User: The target is a DUF1934 domain-containing protein from Alloprevotella, or possibly one domain of it. What is its binding site like?

Target sequence: MPKQIAITTRLVTRIDNEEEIIEQAVDGLLDIGPENHMLRFTEQDQQTQVHLLVSEERTQLRRNGSFSSAMRFTQGGRFESTYQTPHGPLQMHVVTKQYHTNYDAEGGTLETAYELYLSGRFISQNKLLITWKVYK

Starting minibinder, 82 residues: MSVLATLRNLLGPAAKQILKKRIRMHVEEGDQTLVMRFVPMSAEDRQNFLDELRRLRDEYPPDSKTAQYVSAFIAFLIEKYQ

This is the structural model for those sequences.
């Protein structure tokens, strides 16, 4: 039932006028639901499992390692959470500036621009592009 | 589990850059976020974090701003909390 997909991610993060571009290319799984697509993959550098629940108006990105964390992106929205980490609680919030998706049963793209805050302090401006394509 | 691995689990692949910024904010502005996480750590966890910071420092030329900020933070932690 799940489809095998090729996934690329590109994160452009700007911190204090310095840009970094971080790219991954991995294989993963796609589950197509009635109003969303679930992408599942493991990140290259950390072996962290990522679940992306993508819909027209929002995406929830969940990372599962020693603890579970999430980011939620929706046009103009603010998402805040406090995570219990092995080194104590950590507050995070995300302000989504742009959110765009275009997808069908063969693949798609997710583009989102967001600001990241930790403990109320501005950290970075980010542009995230995720592209996936079903293997034949 | 290292601090960087924890941040990657939470924040993804930009975690190293975010850690570097927090260290710079401590050195330049007295930001206590990382210090407040370091203080309650066990002796083993403190040593592991210091070793992680040394590895981070060693990724950069010794005269780079990053290496200097990380070195100053290591010295602060050792002097004040070890």
């Amino acid at each position: 039932m799940p489809k095998q997909i090729a996934i690329t991610t590109r994160l452009v993060t700007r911190i204090d006028n310095e840009e970094e571009i971080i790219e991954q290319a991995v294989d993963g799984l796609l589950d197509i639901g009635p109003e969303n697509h679930m992408l599942r993959f493991t990140e290259q550098d950390q072996q962290t499992q990522v679940h992306l629940l993508v819909s027209e108006e929002r995406t929830q990105l969940r990372r599962n390692g020693s603890f579970s964390s999430a980011m939620r992106f929706t046009q103009g929205g603010r998402f805040e959470s406090t995570y219990q980490t092995p080194h104590g609680p950590l507050q995070m919030h995300v302000v989504t500036k742009q959110y765009h998706t275009n997808y069908d049963a063969e693949g798609g793209t997710l583009e989102t621009a967001y600001e990241l805050y930790l403990s109320g302090r501005f950290i970075s401006q980010n542009k995230l592009l995720i592209t996936w394509k079903v293997y034949k | 589990m290292s601090v960087l691995a924890t941040l990657r689990n939470l924040l993804g692949p930009a975690a190293k850059q975010i850690l570097k910024k927090r260290i710079r904010m401590h050195v330049e502005e007295g930001d206590q976020t990382l210090v407040m996480r370091f203080v309650p750590m066990s002796a083993e966890d403190r040593q592991n974090f210091l070793d992680e910071l040394r590895r981070l420092r060693d990724e950069y030329p010794p005269d780079s701003k990053t290496a200097q900020y990380v070195s100053a933070f290591i010295a602060f932690l050792i002097e004040k909390y070890q």

Model: The site spans β-strands and neighbouring loops. The target offers hydrophobic side chains, including Tyr83, Leu90, Leu116 and Leu118, along with charged Asp16, Glu20 and Arg121. All structures and binding effects here are computed, not measured. Each step is compared with the reference, the best design up to that point.

User: What does Leu10→Trp do in the binder's first helix?

Model: Predicted affinity is lower. Leu10 rests against target Phe67, Tyr83, Leu90 and Met92, whereas the tryptophan variant has no reliable pose. The larger ring may fit poorly with its current neighbours. The starting design remains the reference.

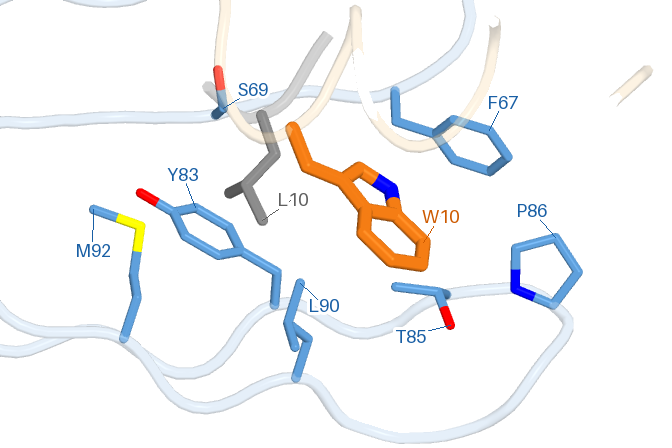
Binder Leu10→Trp, with the old side chain gray, the new one orange and target residues, including Phe67 and Tyr83, blue. Throughout, dashed lines are the polar contacts of just the one model drawn; the discussion ignores those that don't recur across predictions.

User: And Leu10→Gln with Leu11→Phe in that helix?

Model: Predicted affinity is about the same, so neither is kept. Gln10 retains target Tyr83 and Leu90 but loses Phe67 and Met92. Phe11 adds target Met71 and Leu90 to leucine's partners, Leu116 and Leu118, while binder Ile18 leaves target Ile123. Gains and losses may cancel.

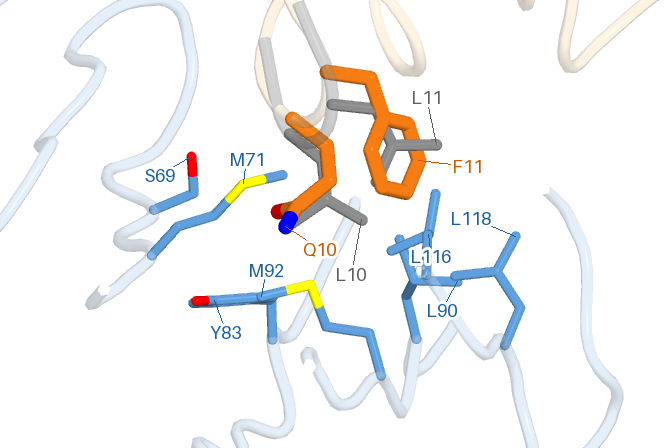
Binder Leu10→Gln and Leu11→Phe with target Met71, Tyr83 and Leu90.

User: What about Pro13→Trp in a loop and Arg37→Phe in the third helix?

Model: The pair lowers predicted affinity and is dropped. Pro13 touches target Ile22, and Arg37 hydrogen-bonds to the backbone of target His87 and Pro89. The variant cannot be placed with confidence. Losing proline's rigidity could matter, but the two effects cannot be separated.

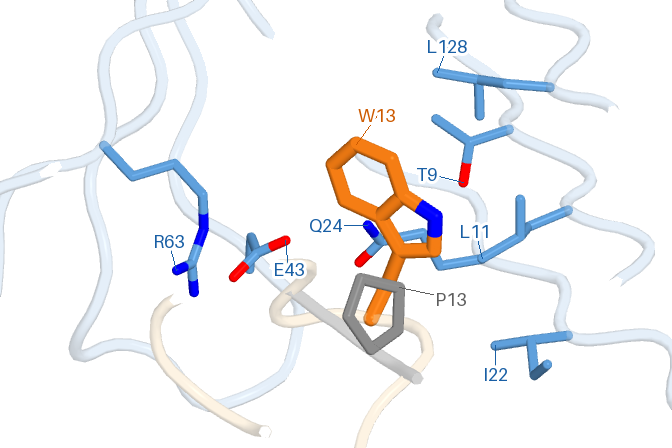
Binder Pro13→Trp with target Ile22 and Gln24.

User: How does Lys21→Asp fare in the second helix?

Model: It gives lower predicted affinity, so lysine stays. Lys21 lies against target Ile15 and Ile123, bonds to the latter's backbone and forms a salt bridge with target Asp16. The new pose is uncertain, but a short, negative aspartate would plausibly lose that reach and repel Asp16.

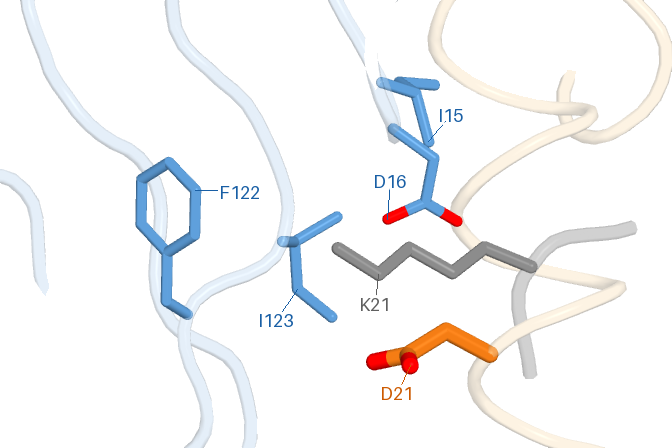
Binder Lys21→Asp, laid onto the earlier pose, with target Ile15, Asp16 and Ile123.

User: What follows from Leu7→Glu in the first helix?

Model: Predicted affinity is lower, and the reference stands. Leu7 only grazes target Leu90, and the variant has no dependable pose, so contacts explain little. A charge may be unwelcome beside this hydrophobic surface.

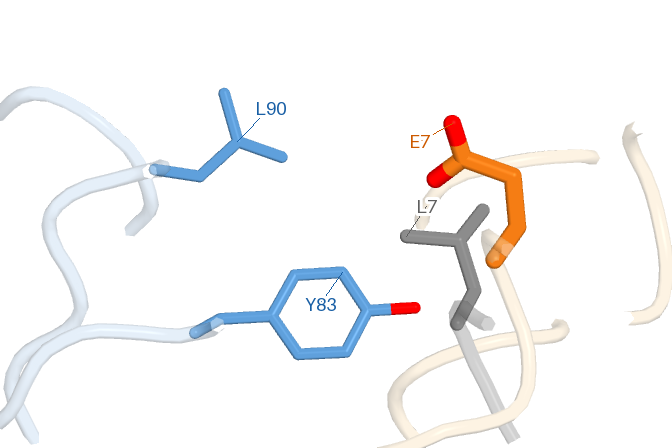
Binder Leu7→Glu with target Tyr83 and Leu90.

User: And Leu11→Val?

Model: Valine lowers predicted affinity and is not kept. Leu11 reaches target Leu116 and Leu118, while valine's contacts are unresolved. Being shorter and less suited to helices, it may fail to fill that space.

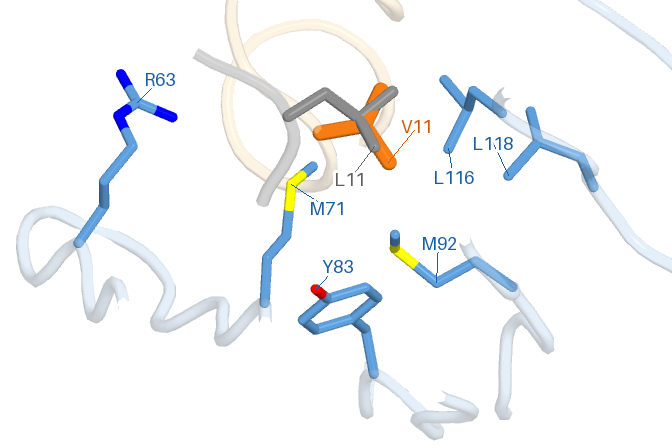
Binder Leu11→Val with target Met71, Leu116 and Leu118.

User: What does Leu10→Phe give?

Model: Lower predicted affinity, leaving the reference as it is. No trustworthy pose replaces leucine's fit against target Phe67, Tyr83, Leu90 and Met92. Hydrophobicity alone seems insufficient here.

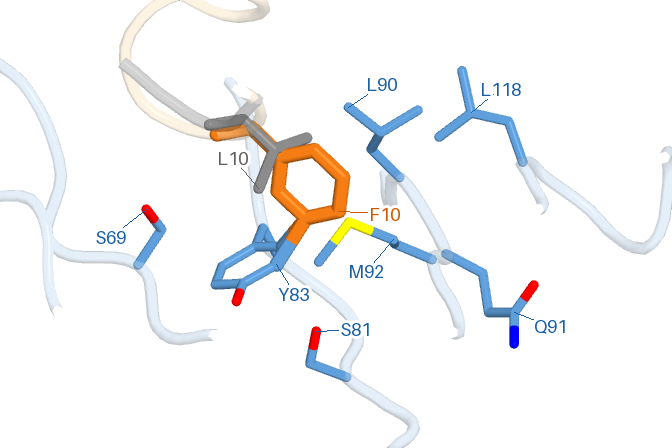
Binder Leu10→Phe with target Tyr83, Leu90 and Met92.

User: How about Met1→Pro at the N-terminus, with Leu10→Arg and Arg37→Leu?

Model: Together they lower predicted affinity, and the set is discarded. In the reference, Met1 touches target Ser66 and Pro86 and bonds through its backbone to target His87, Leu10 occupies the hydrophobic patch, and Arg37 bonds to the target backbone. The variant's placement is unclear. Burying a charge at position 10 could be costly, but no single mutation can be blamed.

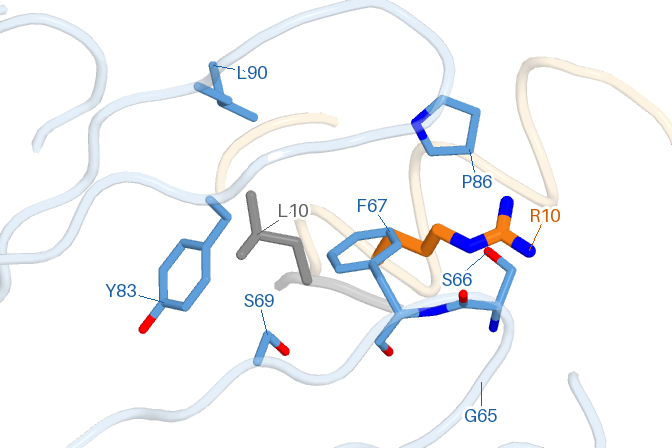
Binder Leu10→Arg, laid onto the earlier pose, with target Phe67, Tyr83 and Leu90.

User: What happens with Met41→Arg, in the loop after the third helix?

Model: Predicted affinity is much higher, and this becomes the reference. Met41 leans on target His87, whereas Arg41 finds no consistent partner. Binder Arg37 gains a hydrogen bond to target Ser119, and binder Leu10 loses target Met92. These small changes do not explain so large an effect.

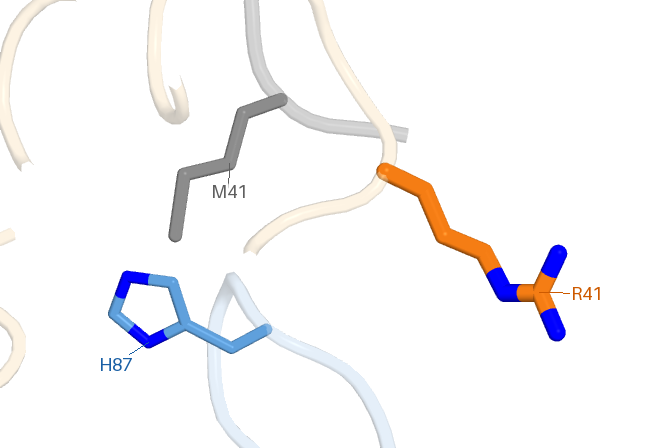
Binder Met41→Arg with target His87.

User: What does Leu10→Trp do in this reference?

Model: Predicted affinity is much lower, so leucine stays. Its packing against target Phe67, Tyr83 and Leu90 gives way to an unreliable pose. The ring apparently does not suit these surroundings either.

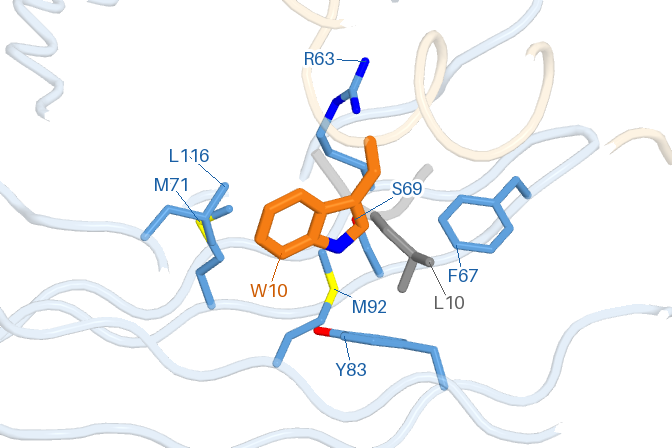
Binder Leu10→Trp with target Phe67, Met71 and Tyr83.

User: And Arg37→Leu alone?

Model: This step has higher predicted affinity and is carried forward. Arginine's hydrogen bond to target Ser119 goes, and leucine just brushes target Leu90 and Ser119. Binder Asn9 gains a hydrogen bond to target Ser69, though binder Glu29 nears the like-charged target Asp16. A nonpolar side chain may suit the area around Leu90, but the contacts are thin evidence.

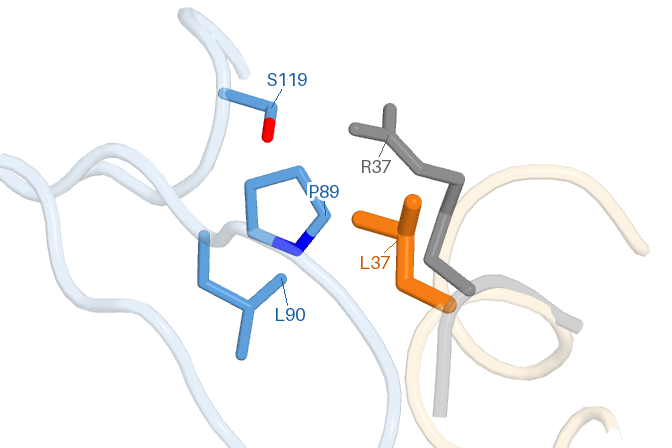
Binder Arg37→Leu with target Pro89, Leu90 and Ser119.

User: What about Leu10→Ile, with Gln17→Glu and Arg22→Leu in the second helix?

Model: Predicted affinity is higher, and all three enter the reference. Ile10 keeps target Phe67 and Tyr83. Gln17 touches target Glu20 and Ile22, while Glu17 retains only Glu20, despite their like charges. Arg22's bond to the backbone of target Phe122 gives way to Leu22's faint contact with target Ile123.

The pose also shifts. Binder Asn9 gains hydrogen bonds to target Thr48 and Ser66, and binder Lys21 meets target Ile123, while binder Met1, Val3 and Thr6 leave target Phe67, His87 and Thr85, respectively. The benefit may come from this repositioning and cannot be assigned to one mutation.

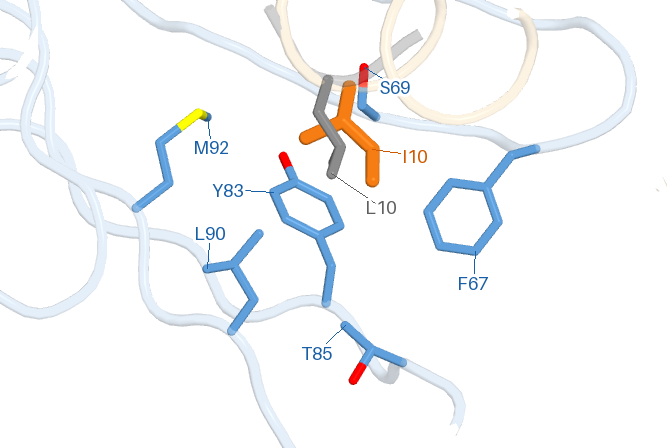
Binder Leu10→Ile with target Phe67 and Tyr83.

User: How does Ile10→Val compare?

Model: Predicted affinity is essentially unchanged, so isoleucine remains. The smaller valine keeps target Tyr83, loses target Phe67 and bonds through its backbone to target Ser69. Binder Arg8 and Lys21 gain packing against target Gln46 and Asp16, respectively, perhaps compensating.

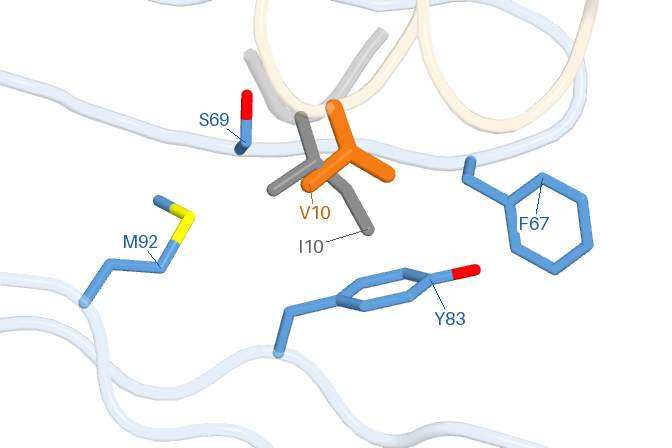
Binder Ile10→Val with target Phe67, Ser69 and Tyr83.

User: And Arg24→Met in the second helix?

Model: There is little change in predicted affinity, and arginine stays. Methionine gives up the salt bridge to target Asp16 without finding a lasting contact. Binder Glu29 pairs with target Arg121, while binder Lys21 leaves target Ile123. The Arg24 bridge appears dispensable or replaceable.

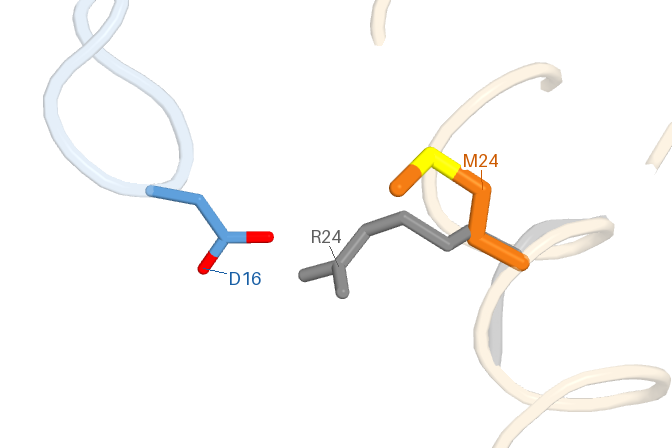
Binder Arg24→Met with target Asp16.

User: What does Met36→Leu do in the third helix?

Model: Predicted affinity holds level, and the reference is unchanged. Both side chains only skim target His87, consistent with one hydrophobic residue standing in for another.

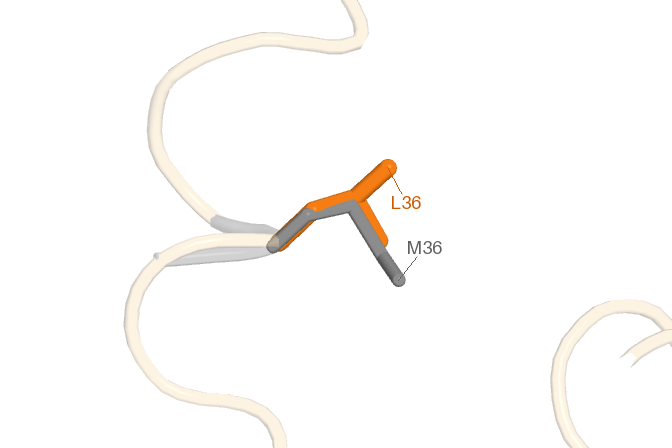
Binder Met36→Leu, with no target residue near enough to draw.

User: How about Ile18→Leu in the second helix?

Model: It lowers predicted affinity and is set aside. Ile18 contacts target Ile123, whereas leucine meets target Ile15 and Leu116. Binder Leu11 also gains target Leu116, but binder Arg41 loses the contact it now has with target His87. Branching may matter here, though the contacts give no clear cause.

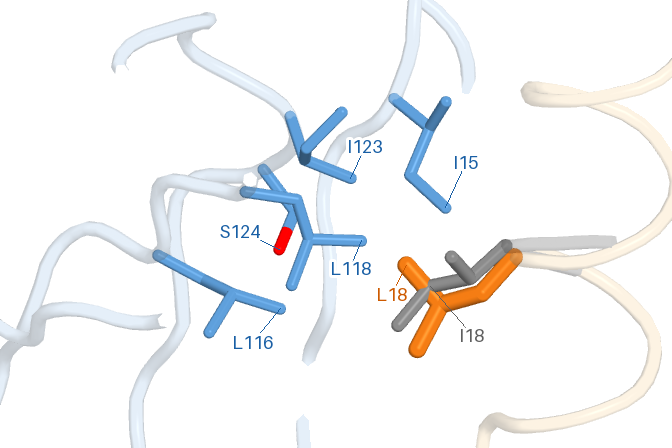
Binder Ile18→Leu with target Ile15, Leu116 and Ile123.

User: And Met36→Asp?

Model: Predicted affinity is much lower, so methionine stays. Its light touch on target His87 disappears. Binder Asn9 loses its bonds to target Thr48 and Ser66, and binder Leu34 leaves target Leu118, although binder Met1 gains target Phe67, Pro86 and His87. Since leucine is tolerated, the charged, helix-disfavoring aspartate may disturb the binder's own packing.

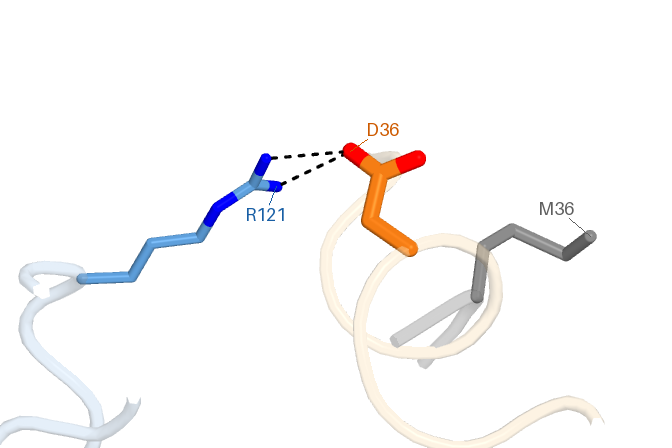
Binder Met36→Asp, with the old binder laid onto the new pose and target Arg121 drawn.

User: What comes of Ile10→Trp with Leu11→Phe?

Model: Predicted affinity is higher, making this the reference. Position 10 keeps target Tyr83 and trades target Phe67 for Gln84 and Thr85. Where Leu11 touches only target Leu118, Phe11 also reaches target Met71, Tyr83 and Leu116. Binder Asn9 exchanges target Thr48, Ser66 and Phe67 for a hydrogen bond to target Asn64, and binder Ile18 and Lys21 gain packing against target Leu116 and Asp16, respectively.

Tryptophan alone lowers predicted affinity in earlier references, so Phe11 or the intervening mutations may help accommodate it. Neither ring can be credited separately.

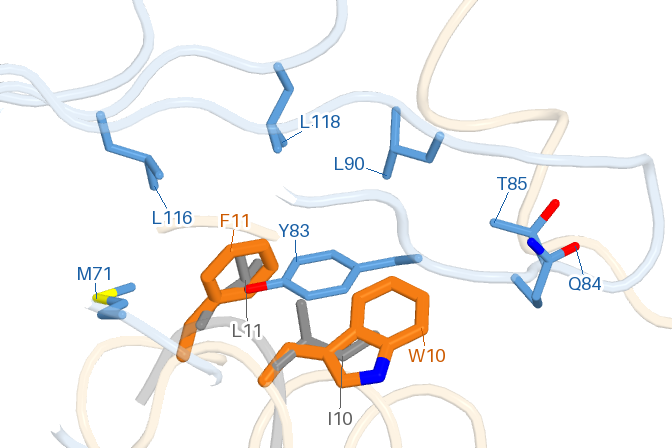
Binder Ile10→Trp and Leu11→Phe with target Met71, Tyr83, Thr85 and Leu116.

User: What does Glu17→Gln do?

Model: Predicted affinity is similar, and glutamate is retained. Glutamine still lies against target Glu20, without the like charge, and binder Met25 gains contact with target Arg121. Any repulsion seems to cost little, perhaps because water screens it.

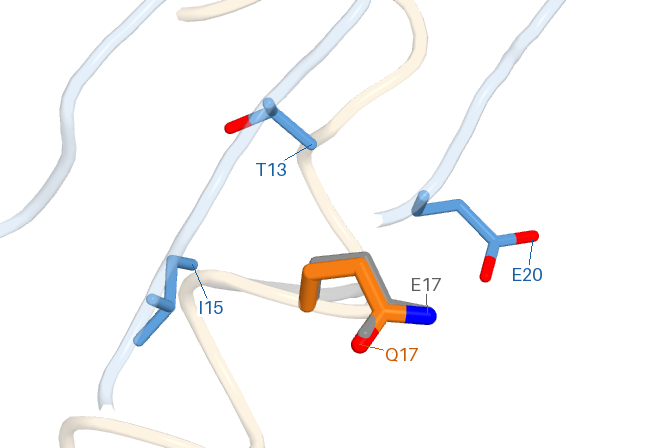
Binder Glu17→Gln with target Thr13, Ile15 and Glu20.

User: Which design is best overall?

Model: The one carrying Leu10→Trp, Leu11→Phe, Gln17→Glu, Arg22→Leu, Arg37→Leu and Met41→Arg. Its predicted affinity is much higher than the starting design's, and its interface is modelled with confidence.

Final sequence: MSVLATLRNWFGPAAKEILKKLIRMHVEEGDQTLVMLFVPRSAEDRQNFLDELRRLRDEYPPDSKTAQYVSAFIAFLIEKYQ

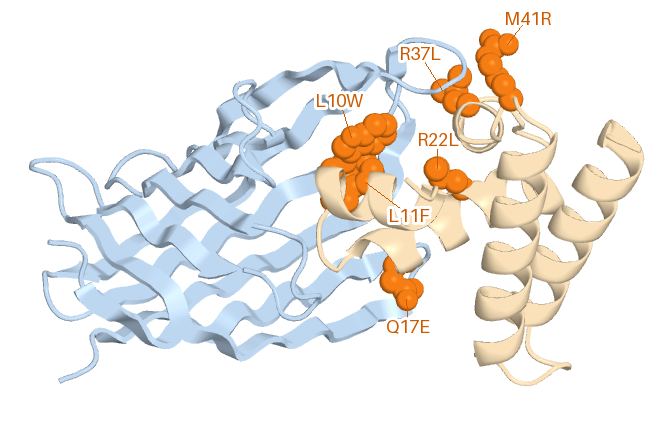
The final complex, with the target pale blue, the binder pale orange and side chains that differ from the start as orange spheres.

User: What does this target want from a binder?

Model: The predictions favor hydrophobic coverage of target Met71, Tyr83, Leu90, Leu116, Leu118 and Ile123. Binder Trp10 and Phe11 supply it as a pair, joined by Ile18, Leu34, Leu37 and Phe38. Single mutations support isoleucine over leucine at 18, leucine over arginine at 37 and, strongly but without a clear reason, arginine over methionine at 41.

Among polar contacts, they favor a long, positive side chain at binder position 21, facing target Asp16. Binder Asp31 and Thr33 engage target Arg121, and binder Asn9 bonds to target Asn64, though no mutation tests those three. Charge at binder positions 17 and 24 seems less important.

The predictions disfavor acidic residues at binder positions 7, 21 and 36, valine at 11, and an aromatic ring introduced alone at 10, a position best chosen together with its neighbours.